# Designing a minibinder against a DUF7793 protein

The target is a DUF7793 domain-containing protein from a Flavobacteriales bacterium.

Target sequence: MTKITLNKATCHLLEEGVILVTYKNNVEIDINEVIEIRNTTHQLANGKAFVAIYDAGEDTLITKEAREISAKDGNITNRKAMAIIVKHLGQRIIANFFINLNKKIHPMKAFTNREDAVKWAKQFLDK

Starting binder: MSEEEFIKIVFEALFWYFFAGANLEEDLIDGFKKRYPNATDEEAKEFAKKGLKKAEEILKAINQ

Predicted complex (target, then binder):
């Protein structure tokens, strides 16, 4: 199984250990969606180490509560790195500045395209 | 509040604004109240006015 379509997102195993999460346009992601996506990515990883790429759609809203749970969930046990896709260069600069100020034990970085995100994230599968 | 703390709150609000459609003013108020949980609503709104002005300056600098 390489792709699972949920009501508000798709989770796609692009290659061994690399999972793309794409949020649908014009949806609101709350606590229930975060939990559902987490469980789905664990299922696709089949208990193995993985890295995740998150790509938001147009006008995707992630609620304050969902953002907080995602940020505090340091026990995503097998996720080795997290890449975030943003639409524009200025957004990437802002996102990476915020990420650097909020040092995590979990590698995290923002990119403007999927190819760079995957290349960066895969480095953490060999560690 | 230090300048570093102020800038951190503003950049966090801008990140969520772009990535997740968040409300800048709400996030600025929440960021302030997390650091000063006994702050009044008036104090939080005044902080948010300063934060929104700083956010506008940053957006102009990066050509948003």
């Amino acid at each position: 199984m390489t792709k699972i379509t949920l009501n508000k997102a798709t989770c796609h195993l692009l290659e061994e250990g690399v999972i793309l999460v794409t949020y649908k346009n014009n949806v609101e992601i709350d606590i229930n969606e975060v939990i559902e996506i987490r469980n789905t990515t664990h299922q696709l990883a089949n208990g193995k180490a993985f890295v995740a790429i998150y790509d938001a759609g147009e006008d995707t809203l992630i609620t304050k509560e969902a953002r907080e749970i995602s940020a505090k969930d340091g026990n995503i046990t097998n996720r080795k790195a997290m890449a975030i896709i943003v639409k524009h260069l200025g957004q990437r600069i802002i996102a990476n500045f915020f990420i650097n100020l909020n040092k995590k034990i979990h590698p995290m970085k923002a990119f403007t395209n999927r190819e760079d995100a995957v290349k960066w994230a895969k480095q953490f599968l060999d560690k | 509040m230090s300048e570093e703390e102020f800038i951190k709150i503003v950049f966090e609000a801008l990140f969520w604004y772009f990535f997740a459609g968040a409300n800048l003013e709400e996030d600025l108020i929440d960021g302030f109240k997390k650091r000063y949980p006994n702050a009044t609503d008036e104090e939080a709104k005044e902080f948010a006015k300063k934060g929104l002005k700083k956010a506008e300056e940053i957006l102009k600098a990066i050509n948003q």

All structures and effects described here are computational predictions for the binding interface, not measurements.

## 1. F18V

Shrinking this side chain in the binder's first helix leaves predicted affinity essentially unchanged. Neither version docks reliably, so there are no contacts to compare. The starting sequence remains the template.

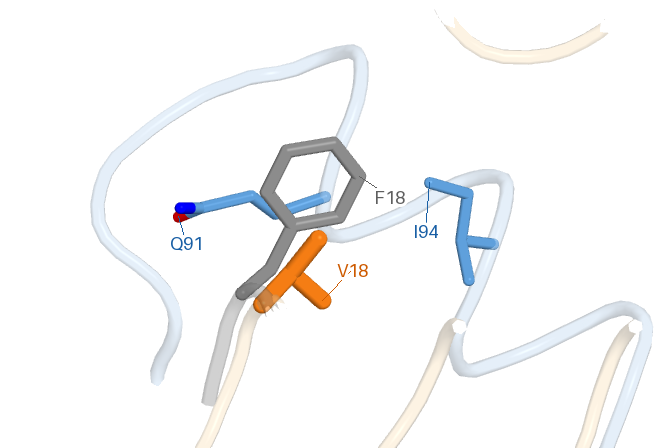
F18V beside target Q91 and I94, with the old side chain gray, the new one orange and target residues blue. Only one of the repeated predictions is pictured each time, with dashes for its possible hydrogen bonds; the text counts only contacts that most of the models share.

## 2. W16Q + F19L

Predicted affinity decreases. Both changes remove aromatic rings from the first helix, but with the binding mode still unresolved, contacts cannot explain the loss. Neither is kept.

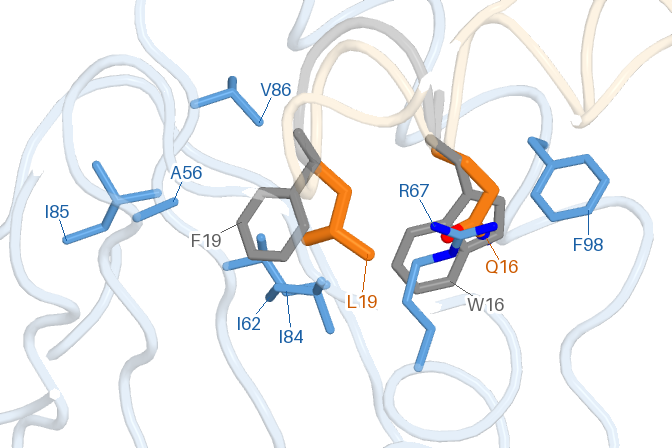
W16Q and F19L with target residues including I62, R67 and I84.

## 3. K8F + I62V

This pair is computed to be favorable, and a defined complex emerges. Binder F8, in the first helix, lies against target F98, L101 and N102, while V62, in the third, meets target G90 and I94. A ring plausibly suits the largely nonpolar patch better than a charged lysine, although either change could be responsible. This design becomes the template.

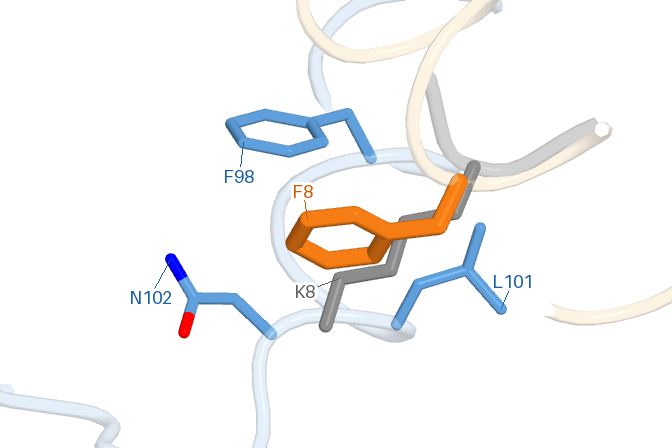
K8F beside target F98, L101 and N102.

## 4. G21N

The modelled interaction gets stronger. The binder's loop glycine only grazes target T60 and L61, whereas asparagine rests against L61, and binder F19 gains contact with target A56. Adding a side chain probably helps seat the loop against the target. N21 joins the template.

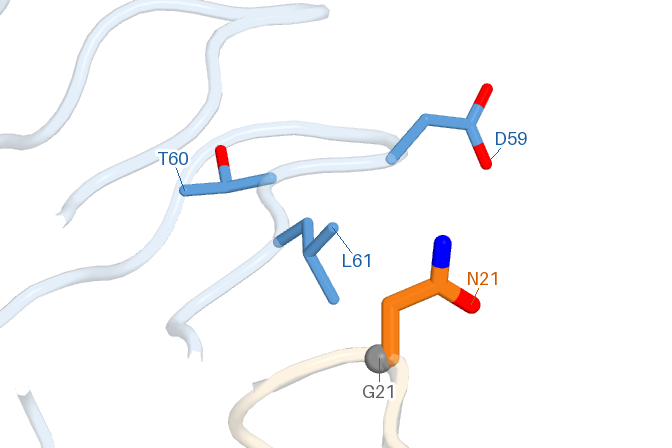
G21N near target D59, T60 and L61.

## 5. F11Y + D27H

Predicted affinity falls sharply, and the binder no longer docks reliably. In the template, F11 contacts target I94, F97 and F98, and D27, in the second helix, forms a salt bridge with target R67. Tyrosine may bring a hydroxyl into nonpolar surroundings, while histidine removes the bridge's negative charge. Either could be costly, and both are discarded.

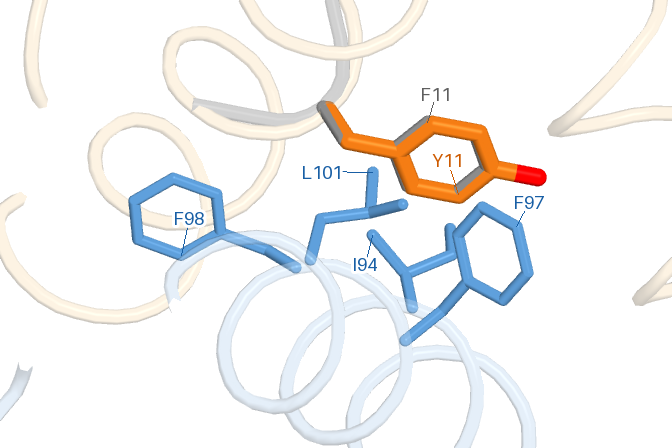
F11Y among target I94, F97, F98 and L101.

## 6. F8L + W16Q

Predicted affinity is lower. Binder L8 retains target F98 and L101 but loses N102. Q16 still meets target R67, as tryptophan does, and binder A20 now touches it too. The smaller side chains may cover the target less fully, though their effects cannot be separated. The template stands.

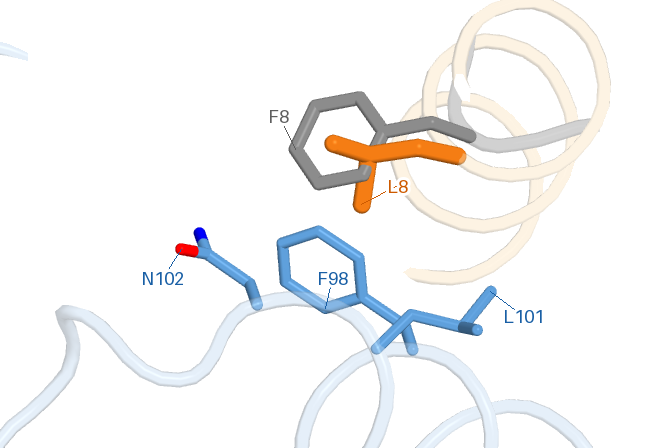
F8L beside target F98, L101 and N102.

## 7. E12M + F15Y

The combination is computed to be unfavorable. Binder M12 contacts target F98 just as glutamate does, and Y15 adds target I84 to the A95, F98 and M108 that phenylalanine reaches. The contacts show no obvious defect, but burying a hydroxyl in this hydrophobic site could carry a penalty. Neither change is retained.

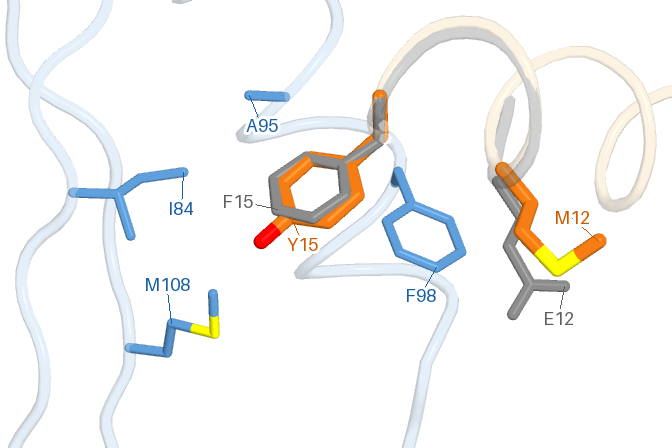
E12M and F15Y with target I84, A95, F98 and M108.

## 8. F11A + F18V

Predicted affinity increases. Binder A11 keeps target F97 and F98 but releases I94, which binder L14 also largely leaves. V18 preserves the contacts with target Q91 and I94. Elsewhere, binder I7 gains target F97, F15 gains I99 and V62 gains I93.

Removing bulk may let the helices settle closer to the target. F18V alone is neutral in design 1, but that binder lacks a defined binding mode, so the credit cannot simply go to F11A. Both enter the template.

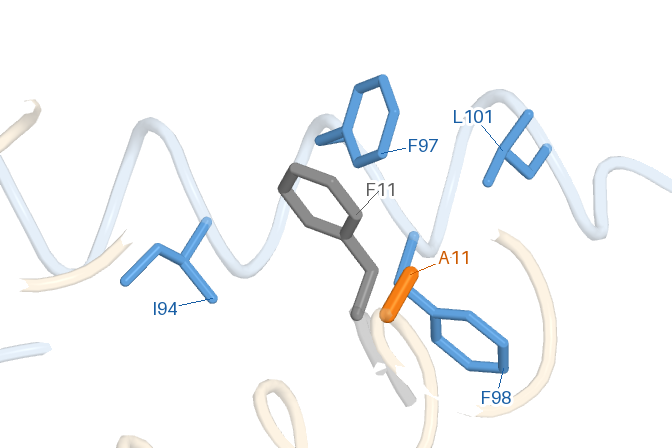
F11A among target I94, F97, F98 and L101.

## 9. L14V + D30N

The modelled interaction gets much weaker, with no dependable docking. In the template, L14 only brushes target I94, while D30, in the second helix, forms a salt bridge with target K64. Asparagine cannot supply that charge, and β-branched valine may destabilize the first helix. Both changes are dropped.

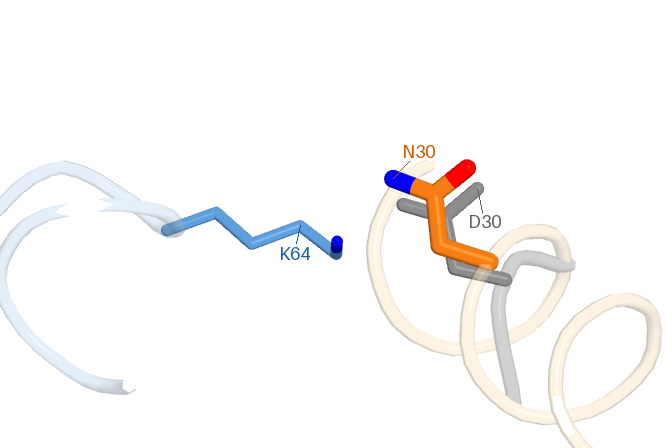
D30N beside target K64.

## 10. F8S + F15V

Predicted affinity decreases steeply. Binder S8 only skims target F98, L101 and N102, and V15 keeps A95 and F98 but loses I84, I99 and M108. Binder V18 also loses target I94, although F19 gains Y54. The short side chains probably leave hydrophobic surface uncovered, and the template keeps both rings.

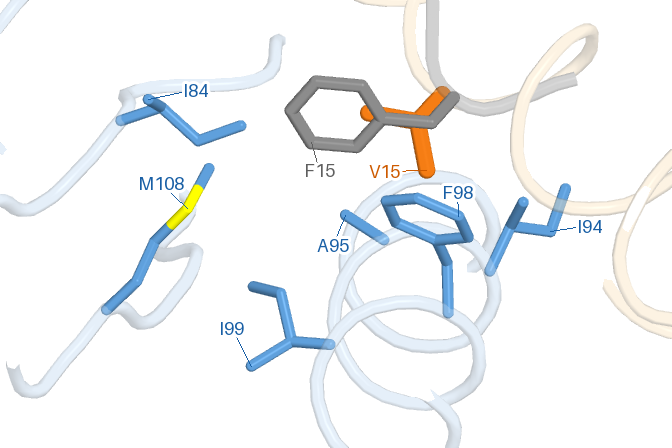
F15V with target residues including I84, F98, I99 and M108.

## 11. I7R + E12Q

This design is computed to be strongly unfavorable. Binder I7 rests on target F97, whereas arginine makes only a glancing contact with L101. Q12 still meets target F98, but binder F8 loses L101. Weaker hydrophobic packing is a plausible cause, though neutralizing E12 may also matter. The template is unchanged.

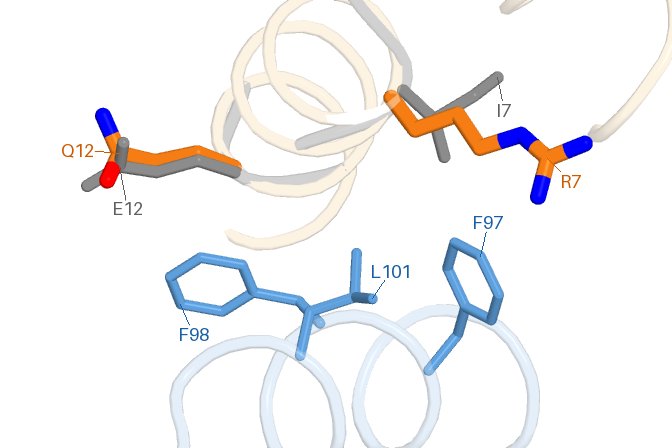
I7R and E12Q near target F97, F98 and L101.

## 12. A11I + V62F

Predicted affinity is much lower. Binder I11 adds target L101 to F97 and F98, but F62 keeps only I93, giving up G90 and I94. Binder I7 loses target F97, F8 loses N102 and F15 loses I99. These losses undo some gains of design 8, suggesting that extra bulk holds the binder away. Both changes are rejected.

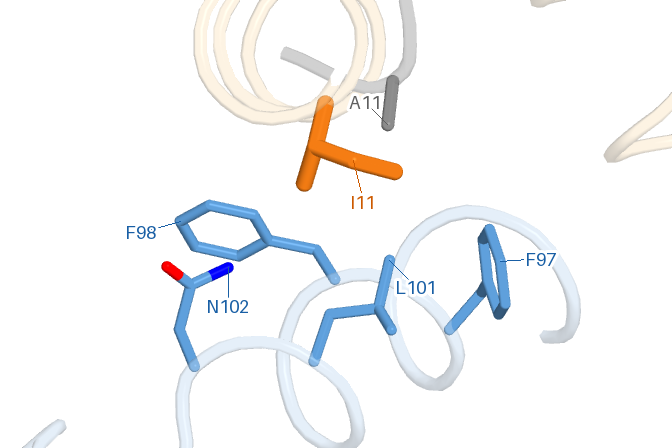
A11I among target F97, F98, L101 and N102.

## 13. E12R + F15T

The modelled interaction weakens greatly, and the binder's placement becomes uncertain. Threonine is probably too short and polar to replace binder F15 among target I84, A95, F98, I99 and M108. Arginine also reverses the binder's charge beside target F98, so the cause is ambiguous. Neither is carried forward.

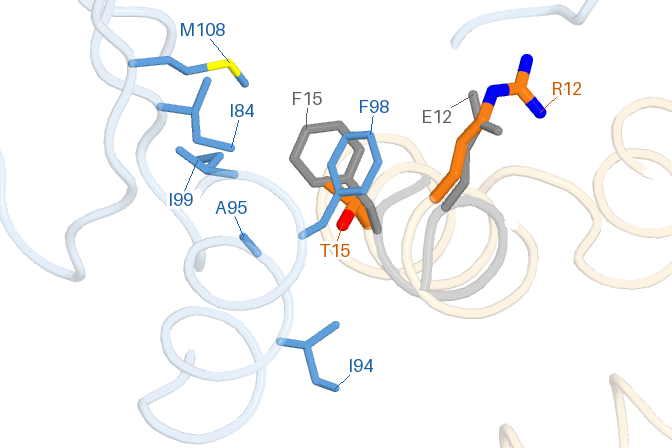
E12R and F15T with target residues including I84, F98 and M108.

## 14. E4K + A20F

Predicted affinity is higher. Binder position 4 makes no persistent target contact with either side chain. At the end of the first helix, A20 touches target I62 and forms a backbone hydrogen bond with it. F20 gives up that bond but spreads across target Y23, A56, T60 and I62, while binder F19 loses target I62.

The ring's broader packing is the likelier explanation, although a charge effect from K4 is not excluded. This design becomes the template.

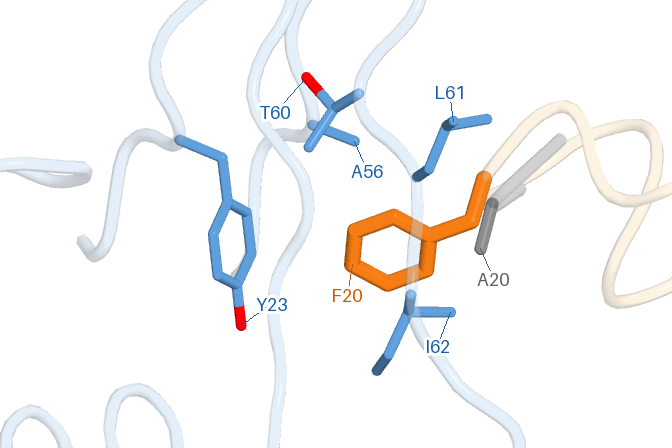
A20F among target Y23, A56, T60, L61 and I62.

## 15. V18I

Predicted affinity drops markedly. Binder I18 keeps target Q91 and I94 and adds V86, while binder L14 regains I94. These gains do not explain the result. The extra methylene may crowd a tight site, which would fit the retention of valine over phenylalanine in design 8. V18 stays.

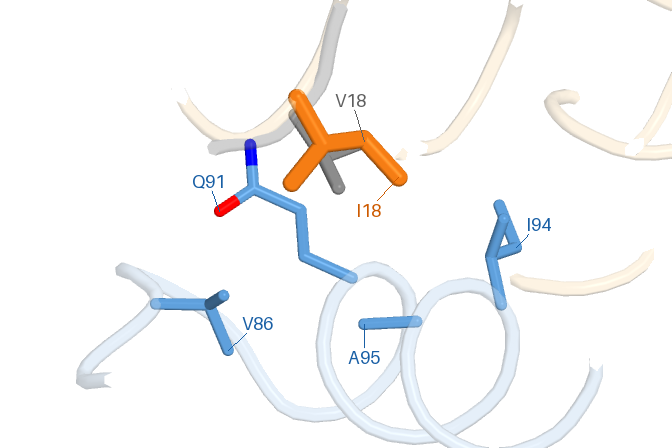
V18I among target V86, Q91, I94 and A95.

## 16. E12L + E26R

The pair is computed to be highly unfavorable, and reliable docking is lost. In the template, E12 lies against target F98, and E26, in the second helix, lightly touches target K64. Arginine could repel that lysine, while leucine removes another negative charge. Neither change is kept.

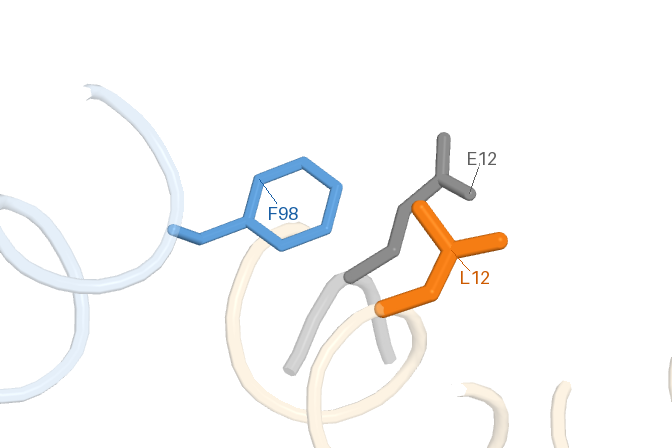
E12L beside target F98.

## What the target favors

Design 14 is the best overall, with a confidently modelled interface and far higher predicted affinity than the start. It carries E4K, K8F, F11A, F18V, A20F, G21N and I62V.

Final binder: MSEKEFIFIVAEALFWYVFFNANLEEDLIDGFKKRYPNATDEEAKEFAKKGLKKAEEILKAVNQ

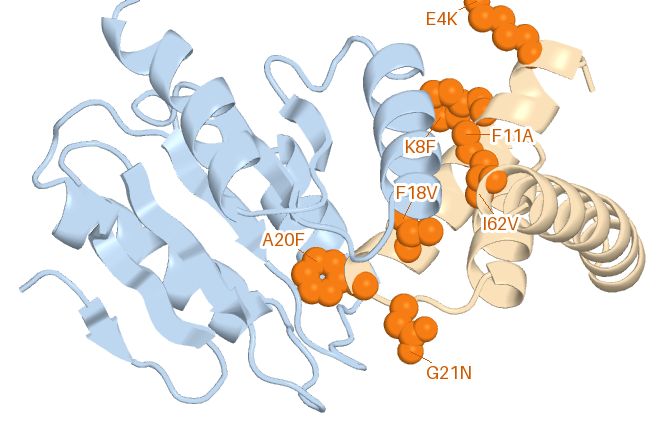
The final complex, with the target pale blue, the binder pale orange and side chains that differ from the start as orange spheres.

The predictions favor a hydrophobic first helix with carefully matched side chain sizes. Binder F8 covers target F98, L101 and N102, F15 fills the site around I84, I99 and M108, and F20 reaches Y23, A56, T60 and I62. Binder I7, W16 and F19 extend this surface. Small residues are preferred at binder positions 11, 18 and 62, against the target helix bearing G90 to F98, where binder I58 and L59 also meet I94.

Polar contacts complete the modelled interface: binder N21 hydrogen-bonds to target D59, and binder D27 and D30 pair with target R67 and K64. Keeping binder E12 and E26 also appears prudent, although neither is changed alone.

The predictions argue against shrinking the aromatic anchors, making the hydrophobic face more polar, removing the acidic partners or enlarging the small residues. Most of this evidence comes from paired changes, but V18I shows that even one added methylene can sharply lower predicted affinity.